Scientist: The target is small ribosomal subunit protein bS6 from the Microgenomates group: MINTFPFVMIITMRSYELTLILNAGLDKSSQEKVLTKIKKIIDDSGGKMGKVEEWGKRQLSYPIKKQKEGVYLLLTLELEGKEAKKIEEKLKLEESVLRHLLIRKE

The starting design is a 69-residue minibinder: QSERERRKRWAAAGIIGAIEGGKPHMEYLLENEEEFLEILKEEAEEEGVESALKLLEEVIEDAKEALSQ

Folding the sequences together gives this model.
Amino acid sequence: MINTFPFVMIITMRSYELTLILNAGLDKSSQEKVLTKIKKIIDDSGGKMGKVEEWGKRQLSYPIKKQKEGVYLLLTLELEGKEAKKIEEKLKLEESVLRHLLIRKE
Amino acid sequence: QSERERRKRWAAAGIIGAIEGGKPHMEYLLENEEEFLEILKEEAEEEGVESALKLLEEVIEDAKEALSQ
């Protein structure tokens, strides 16, 4: 390189784990639509949704939004750090998402 | 895994356990409430993401209410 190439596009991507507990009253088609919507939210933020682990339907210790069961998913995400809070806020608006838990991986 | 990552995973497991694991897991969460809060307050301060801390606070309240019934 005639000079050290200063790569101008620096996007600081961080890895996260996202646990989702979805409304278990949804049929399979509706659950897939919710996951697709979440993927779009992530993609629109410039992030990437990685591995999706389906843990299945489980009983809840106490009702959440009047639901006694939830469908559990564990996702890995790559996000810009500044986008993580925005993702959390959008997930709060999703009626079908009973709970979400986002933590940064090291 | 770093020690910090292990502690965060421990706190996350505590939250999830309380939500799905019934009375013993809710009791375990409450027994470790202060440590979990410390871990997730640090995460919120360092990463600017507060949802894990806020969820922990909600689950603590829910567990206390559920166990009192």
């Amino acid at each position: 390189m005639i000079n050290t190439f200063p790569f101008v596009m620096i996007i600081t991507m961080r890895s996260y784990e996202l646990t989702l507990i979805l409304n278990a009253g949804l049929d399979k088609s509706s659950q897939e639509k919710v996951l697709t919507k979440i993927k779009k939210i992530i993609d629109d933020s410039g992030g990437k949704m990685g591995k999706v682990e389906e843990w299945g339907k489980r009983q809840l210790s106490y009702p959440i939004k009047k639901q006694k069961e939830g469908v559990y998913l564990l996702l890995t995400l790559e996000l810009e750090g500044k986008e993580a809070k925005k993702i959390e806020e959008k997930l709060k608006l999703e009626e079908s998402v009973l709970r979400h838990l986002l933590i940064r991986k090291e | 895994q770093s020690e910090r990552e292990r502690r965060k995973r421990w706190a996350a497991a505590g939250i999830i356990g309380a939500i799905e694991g019934g009375k013993p897991h809710m009791e375990y969460l409450l027994e470790n409430e202060e440590e979990f809060l410390e871990i997730l307050k640090e995460e919120a301060e360092e990463e600017g993401v507060e949802s894990a801390l806020k969820l922990l606070e909600e689950v603590i309240e829910d567990a206390k209410e559920a166990l009192s019934q």

How does it sit?

Colleague: All structures and binding outcomes here are computed, not measured. The binder lays three helices against the target's strands and neighbouring loops. In helix 1, Ile16 and Ile19 meet the target's Thr19, Leu101 and Ile21, and the backbone near the helix's end hydrogen-bonds to the target's Ser61. Acidic side chains on helices 2 and 3 pair with the target's Arg14, Arg104 and Arg99.

Scientist: Take the binder edits Glu5 to Lys and Ile19 to Leu. Glu5 hydrogen-bonds to the backbone of the target's Glu106, while Ile19 meets its Ile21 and Ser61.

Colleague: Predicted affinity falls sharply, and the variant has no reliable placement. Leucine's different branching may disturb the fit beside Ser61, but the lost Glu5 contact could also matter. The starting design remains the incumbent, the best so far.

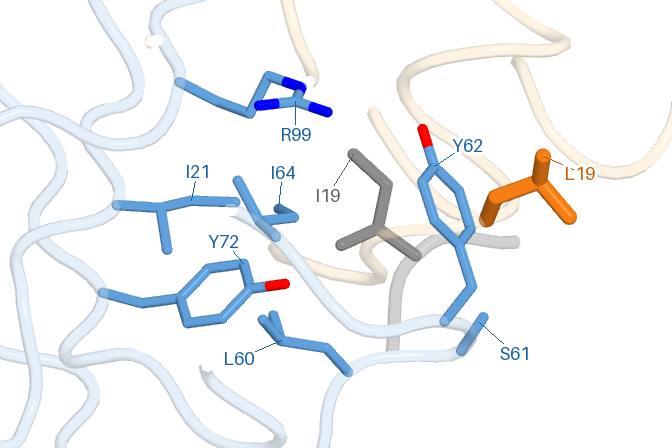
Ile19 to Leu near the target's Ile21 and Ser61, with the old side chain gray, the new one orange and target residues blue. The close-ups each come from a single predicted structure, whose polar contacts are dashed; the text counts only contacts that most of the models share.

Scientist: What about Val49 to Arg with Glu50 to Leu? Val49, in a binder loop, rests against the target's Ala84 and Glu88; Glu50 only grazes Glu88.

Colleague: Predicted affinity rises greatly, and this becomes the incumbent. Arg49 forms a salt bridge with the target's Glu88, hydrogen-bonds to its Leu102 backbone and lies along Ala84 and Lys85. Leu50 makes no lasting contact. Arginine's reach and charge are the likelier explanation, though removing an acid near Glu88 may also help.

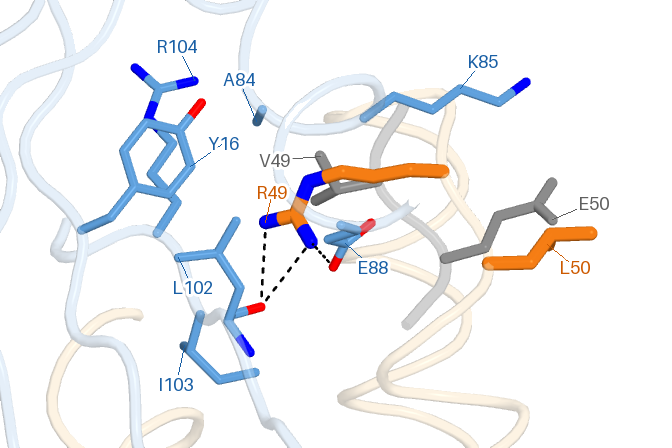
Val49 to Arg and Glu50 to Leu near the target's Ala84, Lys85, Glu88 and Leu102.

Scientist: Now Ala12 to Arg and Asp62 to Glu. Ala12 hardly reaches the target's Leu101 and Ile103, and Asp62 leans on its Tyr62.

Colleague: The pair is predicted to be advantageous, so both edits carry forward. Arg12 pairs with the target's Glu17 and stretches across Leu74, Leu101 and Ile103, while the binder's Glu62 keeps the tyrosine contact. Arginine probably suits this spot because its hydrocarbon stem covers nonpolar surface while its tip reaches an acid.

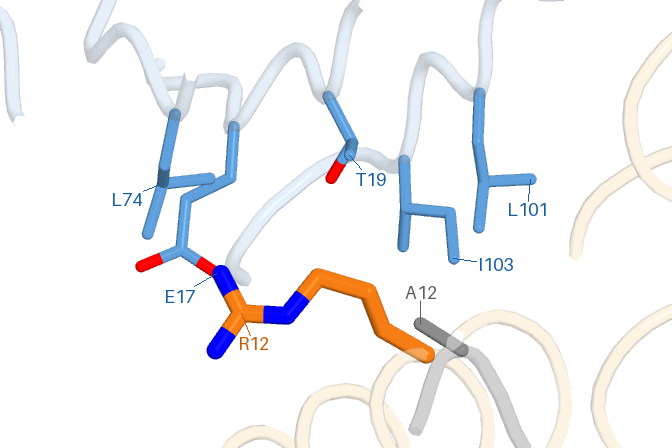
Ala12 to Arg among the target's Glu17, Leu74, Leu101 and Ile103.

Scientist: And Glu46 to Gln with Val59 to Glu? The original residues just brush the target's Arg14 and Tyr62, respectively.

Colleague: That is predicted to be severely damaging, leaving no dependable arrangement. Such faint contacts don't explain it. A charge at position 59 might upset the packing of the binder's own helices.

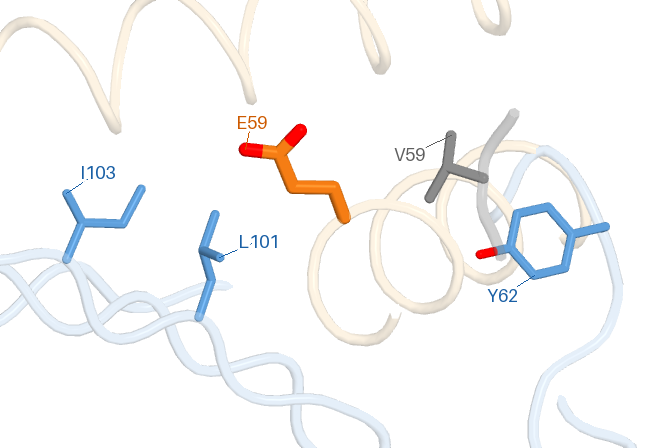
Val59 to Glu, overlaid on the incumbent's pose, near the target's Tyr62 and Leu101.

Scientist: Suppose Ile16 to Thr comes with Val59 to Thr. Ile16 nestles against the target's Thr19, Tyr72 and Leu101, and Val59 skims its Tyr62.

Colleague: Predicted affinity falls steeply, and the placement is uncertain. Threonine keeps the branched shape but brings a hydroxyl to both nonpolar positions, which plausibly costs hydrophobic packing. Either edit could be responsible.

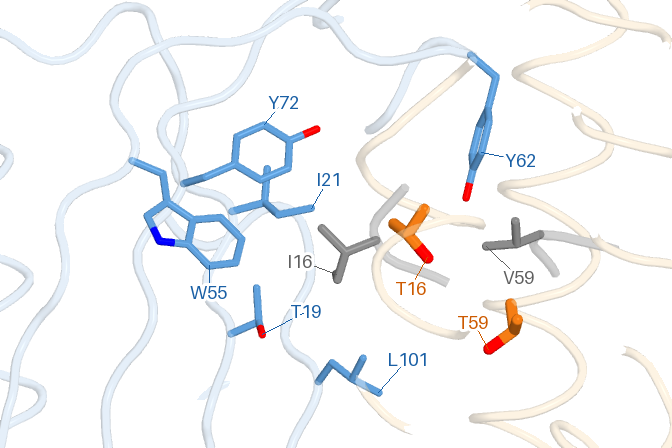
Ile16 to Thr and Val59 to Thr, overlaid on the incumbent's pose, near the target's Thr19, Tyr62, Tyr72 and Leu101.

Scientist: How about Ala18 to Ser and Val59 to Leu? Ala18's backbone hydrogen-bonds to the target's Ser61, and Val59 lies at the fringe of its Tyr62.

Colleague: A large fall in predicted affinity follows, with no convincing docking. Serine could make the same backbone bond and leucine stays nonpolar, so the contacts offer little explanation. Size may matter at either position.

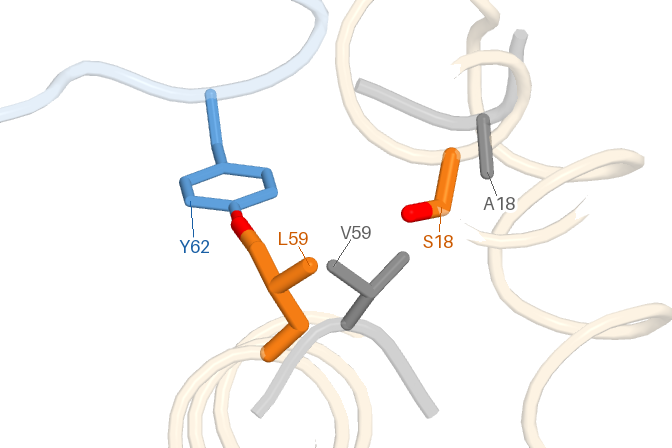
Ala18 to Ser and Val59 to Leu, with the target's Tyr62.

Scientist: Consider Ile15 to Phe and Glu58 to Ser. Ile15 sits against the target's Leu101; Glu58 hydrogen-bonds to its Tyr62 and pairs with Arg99.

Colleague: Together they are predicted to be highly damaging, and the complex cannot be placed with confidence. Serine lacks the length and charge for that salt bridge, and phenylalanine may crowd Leu101. Their effects can't be separated.

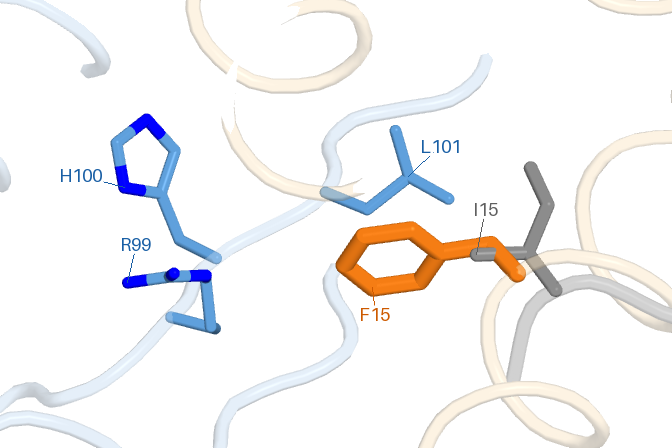
Ile15 to Phe beside the target's Arg99, His100 and Leu101.

Scientist: What happens with Glu20 to Asp and Gly21 to Ile? Glu20 pairs with the target's Arg58 and touches Tyr72, while Gly21's backbone bonds to Ser61.

Colleague: They are predicted to be tolerated, without displacing the incumbent. Asp20 keeps both partners, so a shorter acid seems sufficient. The binder's Ile21 and Gly22 make no backbone bond to Ser61, but its Ile19 gains contact with the target's Tyr62, perhaps compensating.

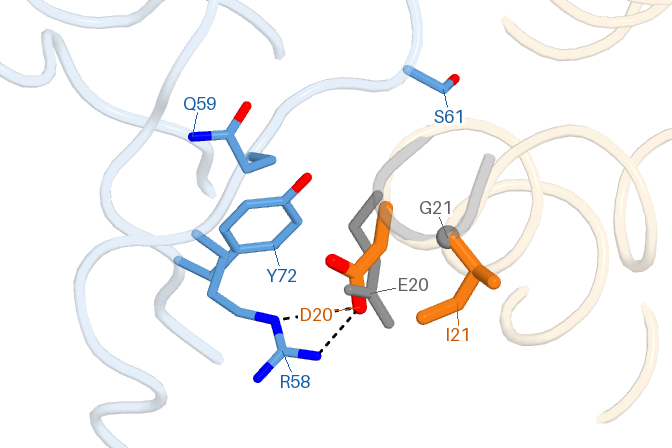
Glu20 to Asp and Gly21 to Ile near the target's Arg58, Ser61 and Tyr72.

Scientist: Take Lys8 to Tyr with Ser51 to Ile. Lys8 lies on the target's Ile103 and bonds to the backbone of Arg104 and Glu106; Ser51 hydrogen-bonds to its Glu88.

Colleague: Predicted affinity falls a long way, with no trustworthy binding geometry. Isoleucine cannot replace serine's side-chain hydrogen bond, and a bulky ring may fit poorly against the target's tail. Either or both could contribute.

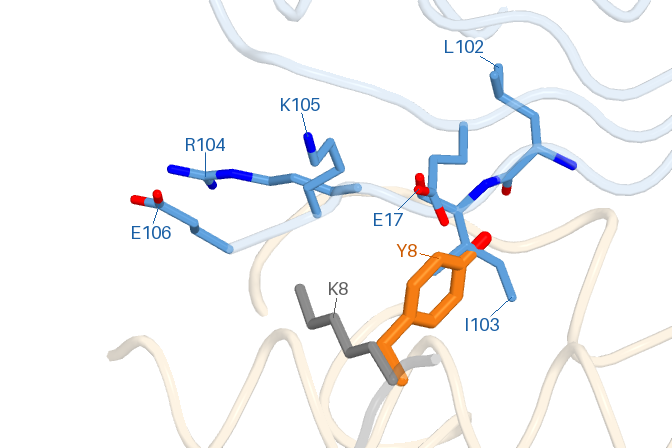
Lys8 to Tyr, overlaid on the incumbent's pose, beside the target's Ile103, Arg104 and Glu106.

Scientist: And Arg9 to Lys with Glu62 to Thr? Arg9 has only a glancing contact with the target's Glu17, and Glu62 rests on its Tyr62.

Colleague: Predicted affinity holds about level, so the incumbent stays. Both replacements keep those contacts, although the binder's Gly22 loses its bond to Ser61. Position 62 apparently needs no negative charge to sit against the ring.

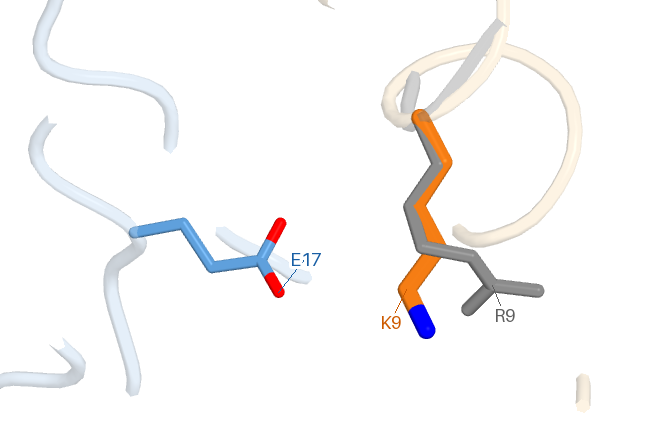
Arg9 to Lys near the target's Glu17.

Scientist: What of Glu5 to Tyr and Ile16 to Gln? Glu5 now sits near the like-charged target residue Glu106, and Ile16 covers Thr19, Tyr72 and Leu101.

Colleague: The prediction is for heavy damage, without a credible pose. Glutamine puts a polar amide on a largely nonpolar patch, which would fit the threonine result, though Tyr5 may share responsibility.

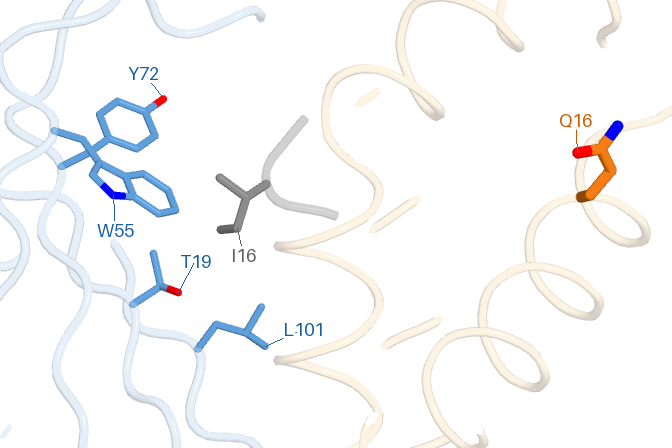
Ile16 to Gln, overlaid on the incumbent's pose, near the target's Thr19, Trp55, Tyr72 and Leu101.

Scientist: Suppose Arg9 to Lys is paired with Glu46 to Arg. The old side chains only skirt the target's Glu17 and Arg14, respectively.

Colleague: This is predicted to be tolerated, and the incumbent is unchanged. Lys9 stays peripheral. Arg46 bonds to the backbone of the target's Glu106 but approaches the positive Arg104, and the binder's Arg12 and Glu43 slip off Ile103. Gains and losses may cancel. Position 46 accepts a charge reversal, which points suspicion for the earlier glutamine variant toward its Val59 edit.

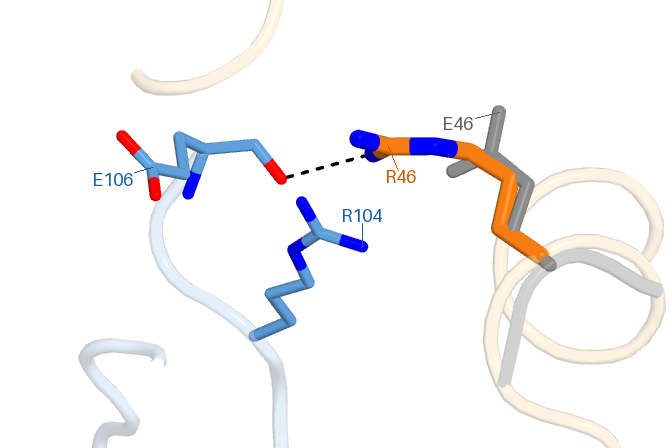
Glu46 to Arg beside the target's Arg104 and Glu106.

Scientist: Then Arg49 to Asn with Glu62 to Asp? Arg49 engages the target's Ala84, Lys85, Glu88 and Leu102, and Glu62 touches its Tyr62.

Colleague: Predicted affinity falls, and neither edit is kept. Asn49 manages just a hydrogen bond to Glu88, while Asp62 keeps the tyrosine and adds a salt bridge to the target's Arg99. The loss of arginine's reach and charge is the probable cause.

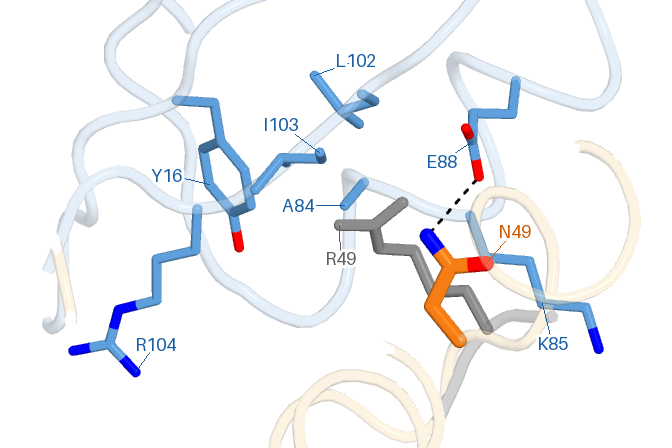
Arg49 to Asn near the target's Ala84, Lys85, Glu88 and Leu102.

Scientist: How do Ile16 to Glu and Val59 to Ala fare? Ile16 contacts the target's Thr19, Tyr72 and Leu101, whereas Val59 scarcely meets its Tyr62.

Colleague: They are predicted to be very damaging, and no placement is dependable. Burying a carboxylate against Leu101 would be costly, and alanine might leave a gap at position 59.

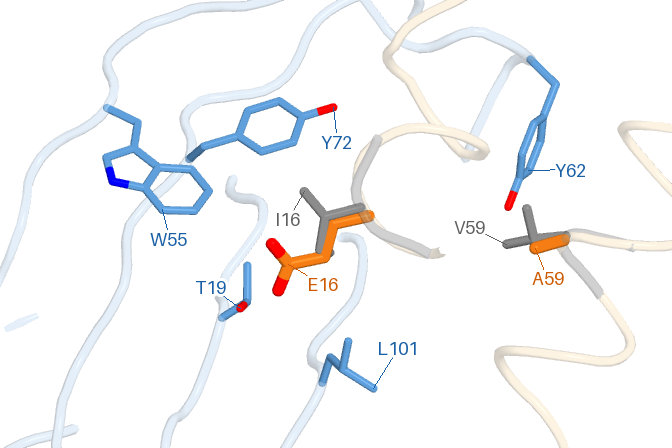
Ile16 to Glu and Val59 to Ala, overlaid on the incumbent's pose, near the target's Thr19, Tyr62, Tyr72 and Leu101.

Scientist: And Glu43 to Ala with Val59 to Ala? Glu43 lies against the target's Ile103 and Arg104, bonding to the latter's backbone; Val59 grazes its Tyr62.

Colleague: Predicted affinity falls drastically, leaving the pose in doubt. Alanine cannot make Glu43's side-chain bond. However, every variant altering Val59 has fared this way, whatever its partner, so that valine may support the binder's fold. It is never changed alone.

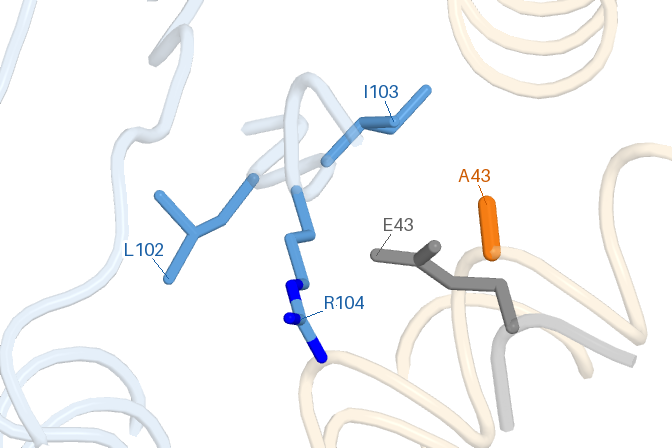
Glu43 to Ala, overlaid on the incumbent's pose, beside the target's Ile103 and Arg104.

Scientist: Consider Lys8 to Val and Glu62 to Asp. Lys8 touches the target's Ile103 and bonds to its tail backbone, and Glu62 leans on its Tyr62.

Colleague: Predicted affinity hardly moves, so the incumbent stands. Val8 retains Ile103, Asp62 again pairs with Arg99, and the binder's Arg4 and Glu5 pick up bonds to the tail backbone. Lysine thus seems replaceable, suggesting that the Tyr8 variant suffers from ring bulk or from losing Ser51.

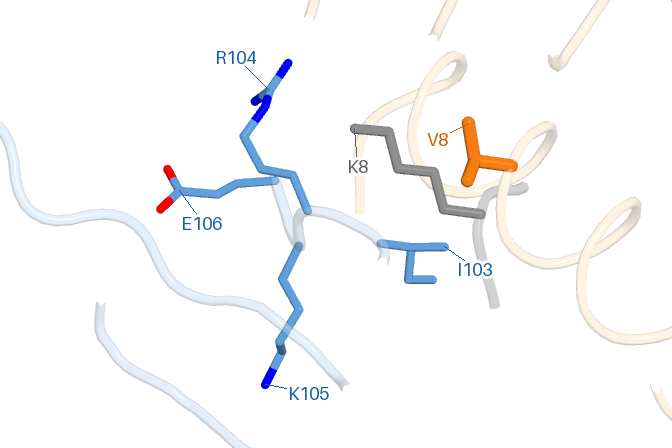
Lys8 to Val beside the target's Ile103, Arg104 and Glu106.

Scientist: What about Arg12 to Phe with Glu46 to Arg? Arg12 pairs with the target's Glu17 and covers Leu74, Leu101 and Ile103; Glu46 brushes its Arg14.

Colleague: The combination is predicted to be strongly damaging. Phe12 keeps Leu101 and Ile103 but loses Leu74 and the salt bridge, and Arg46 finds no stable partner. Since Arg46 is tolerated in another variant, Phe12 is the likelier cause: nonpolar coverage alone seems insufficient here.

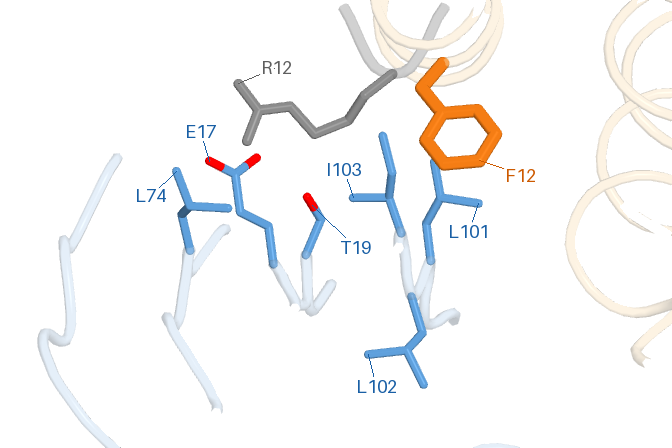
Arg12 to Phe among the target's Glu17, Leu74, Leu101 and Ile103.

Scientist: And Glu5 to Tyr with Met26 to Leu? Glu5 is near the target's negative Glu106, and Met26 rests against its Ser61.

Colleague: Predicted affinity falls, so the incumbent is retained. Tyr5 hydrogen-bonds to the target's Glu17 and touches Lys105, but Leu26 draws away from Ser61, and Gly22 loses its bond there. Contacts with Ile103 also thin out. Either edit may be responsible, but Tyr5 permits a pose here, further implicating Gln16 in their earlier pairing.

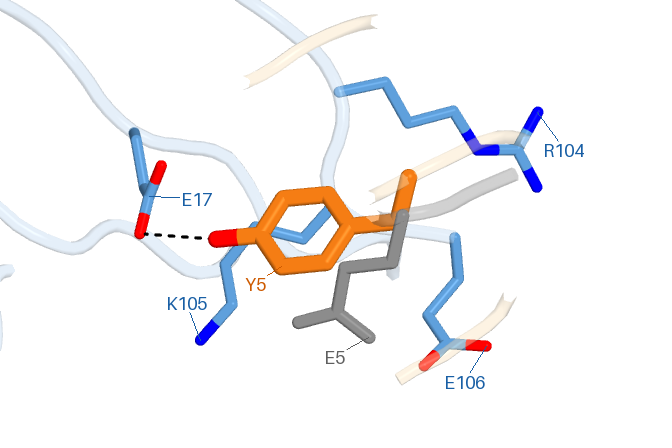
Glu5 to Tyr near the target's Glu17, Lys105 and Glu106.

Scientist: Which design is best overall?

Colleague: The one carrying Ala12 to Arg, Val49 to Arg, Glu50 to Leu and Asp62 to Glu. Its interface is confidently modelled, and its predicted affinity is far above the starting design's. The sequence is: QSERERRKRWARAGIIGAIEGGKPHMEYLLENEEEFLEILKEEAEEEGRLSALKLLEEVIEEAKEALSQ

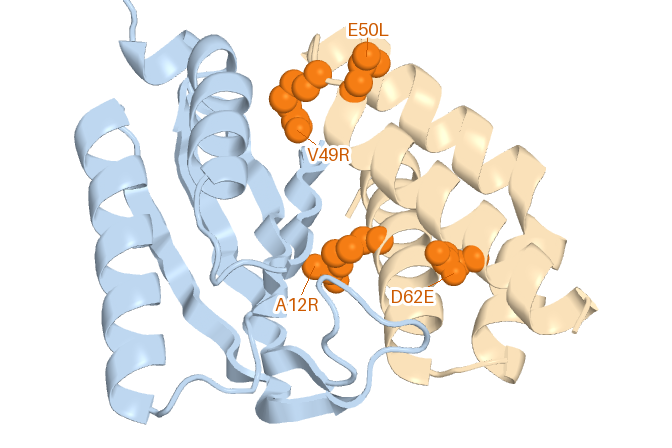
The whole final complex, with the target pale blue, the binder pale orange and side chains that differ from the start as orange spheres.

Scientist: So what does this target want from a binder?

Colleague: The predictions favor arginine at binder positions 12 and 49, where a long stem covers surface and a positive tip reaches the target's Glu17 or Glu88. Between these sites, the target's Leu101 is covered by nonpolar Ile15, Ile16 and Leu55. The favored design also keeps backbone bonds from the end of helix 1 to the target's Ser61, a hydrogen bond from Ser51 to Glu88, and acids at 20, 43, 47 and 58 facing the target's arginines. Binder positions 9, 21, 46 and 62 look more forgiving.

The predictions argue against polar residues at 16, phenylalanine at 12, asparagine at 49 and replacing Val59, despite its slight target contact. Because all edits come in pairs, these preferences for single positions remain inferences.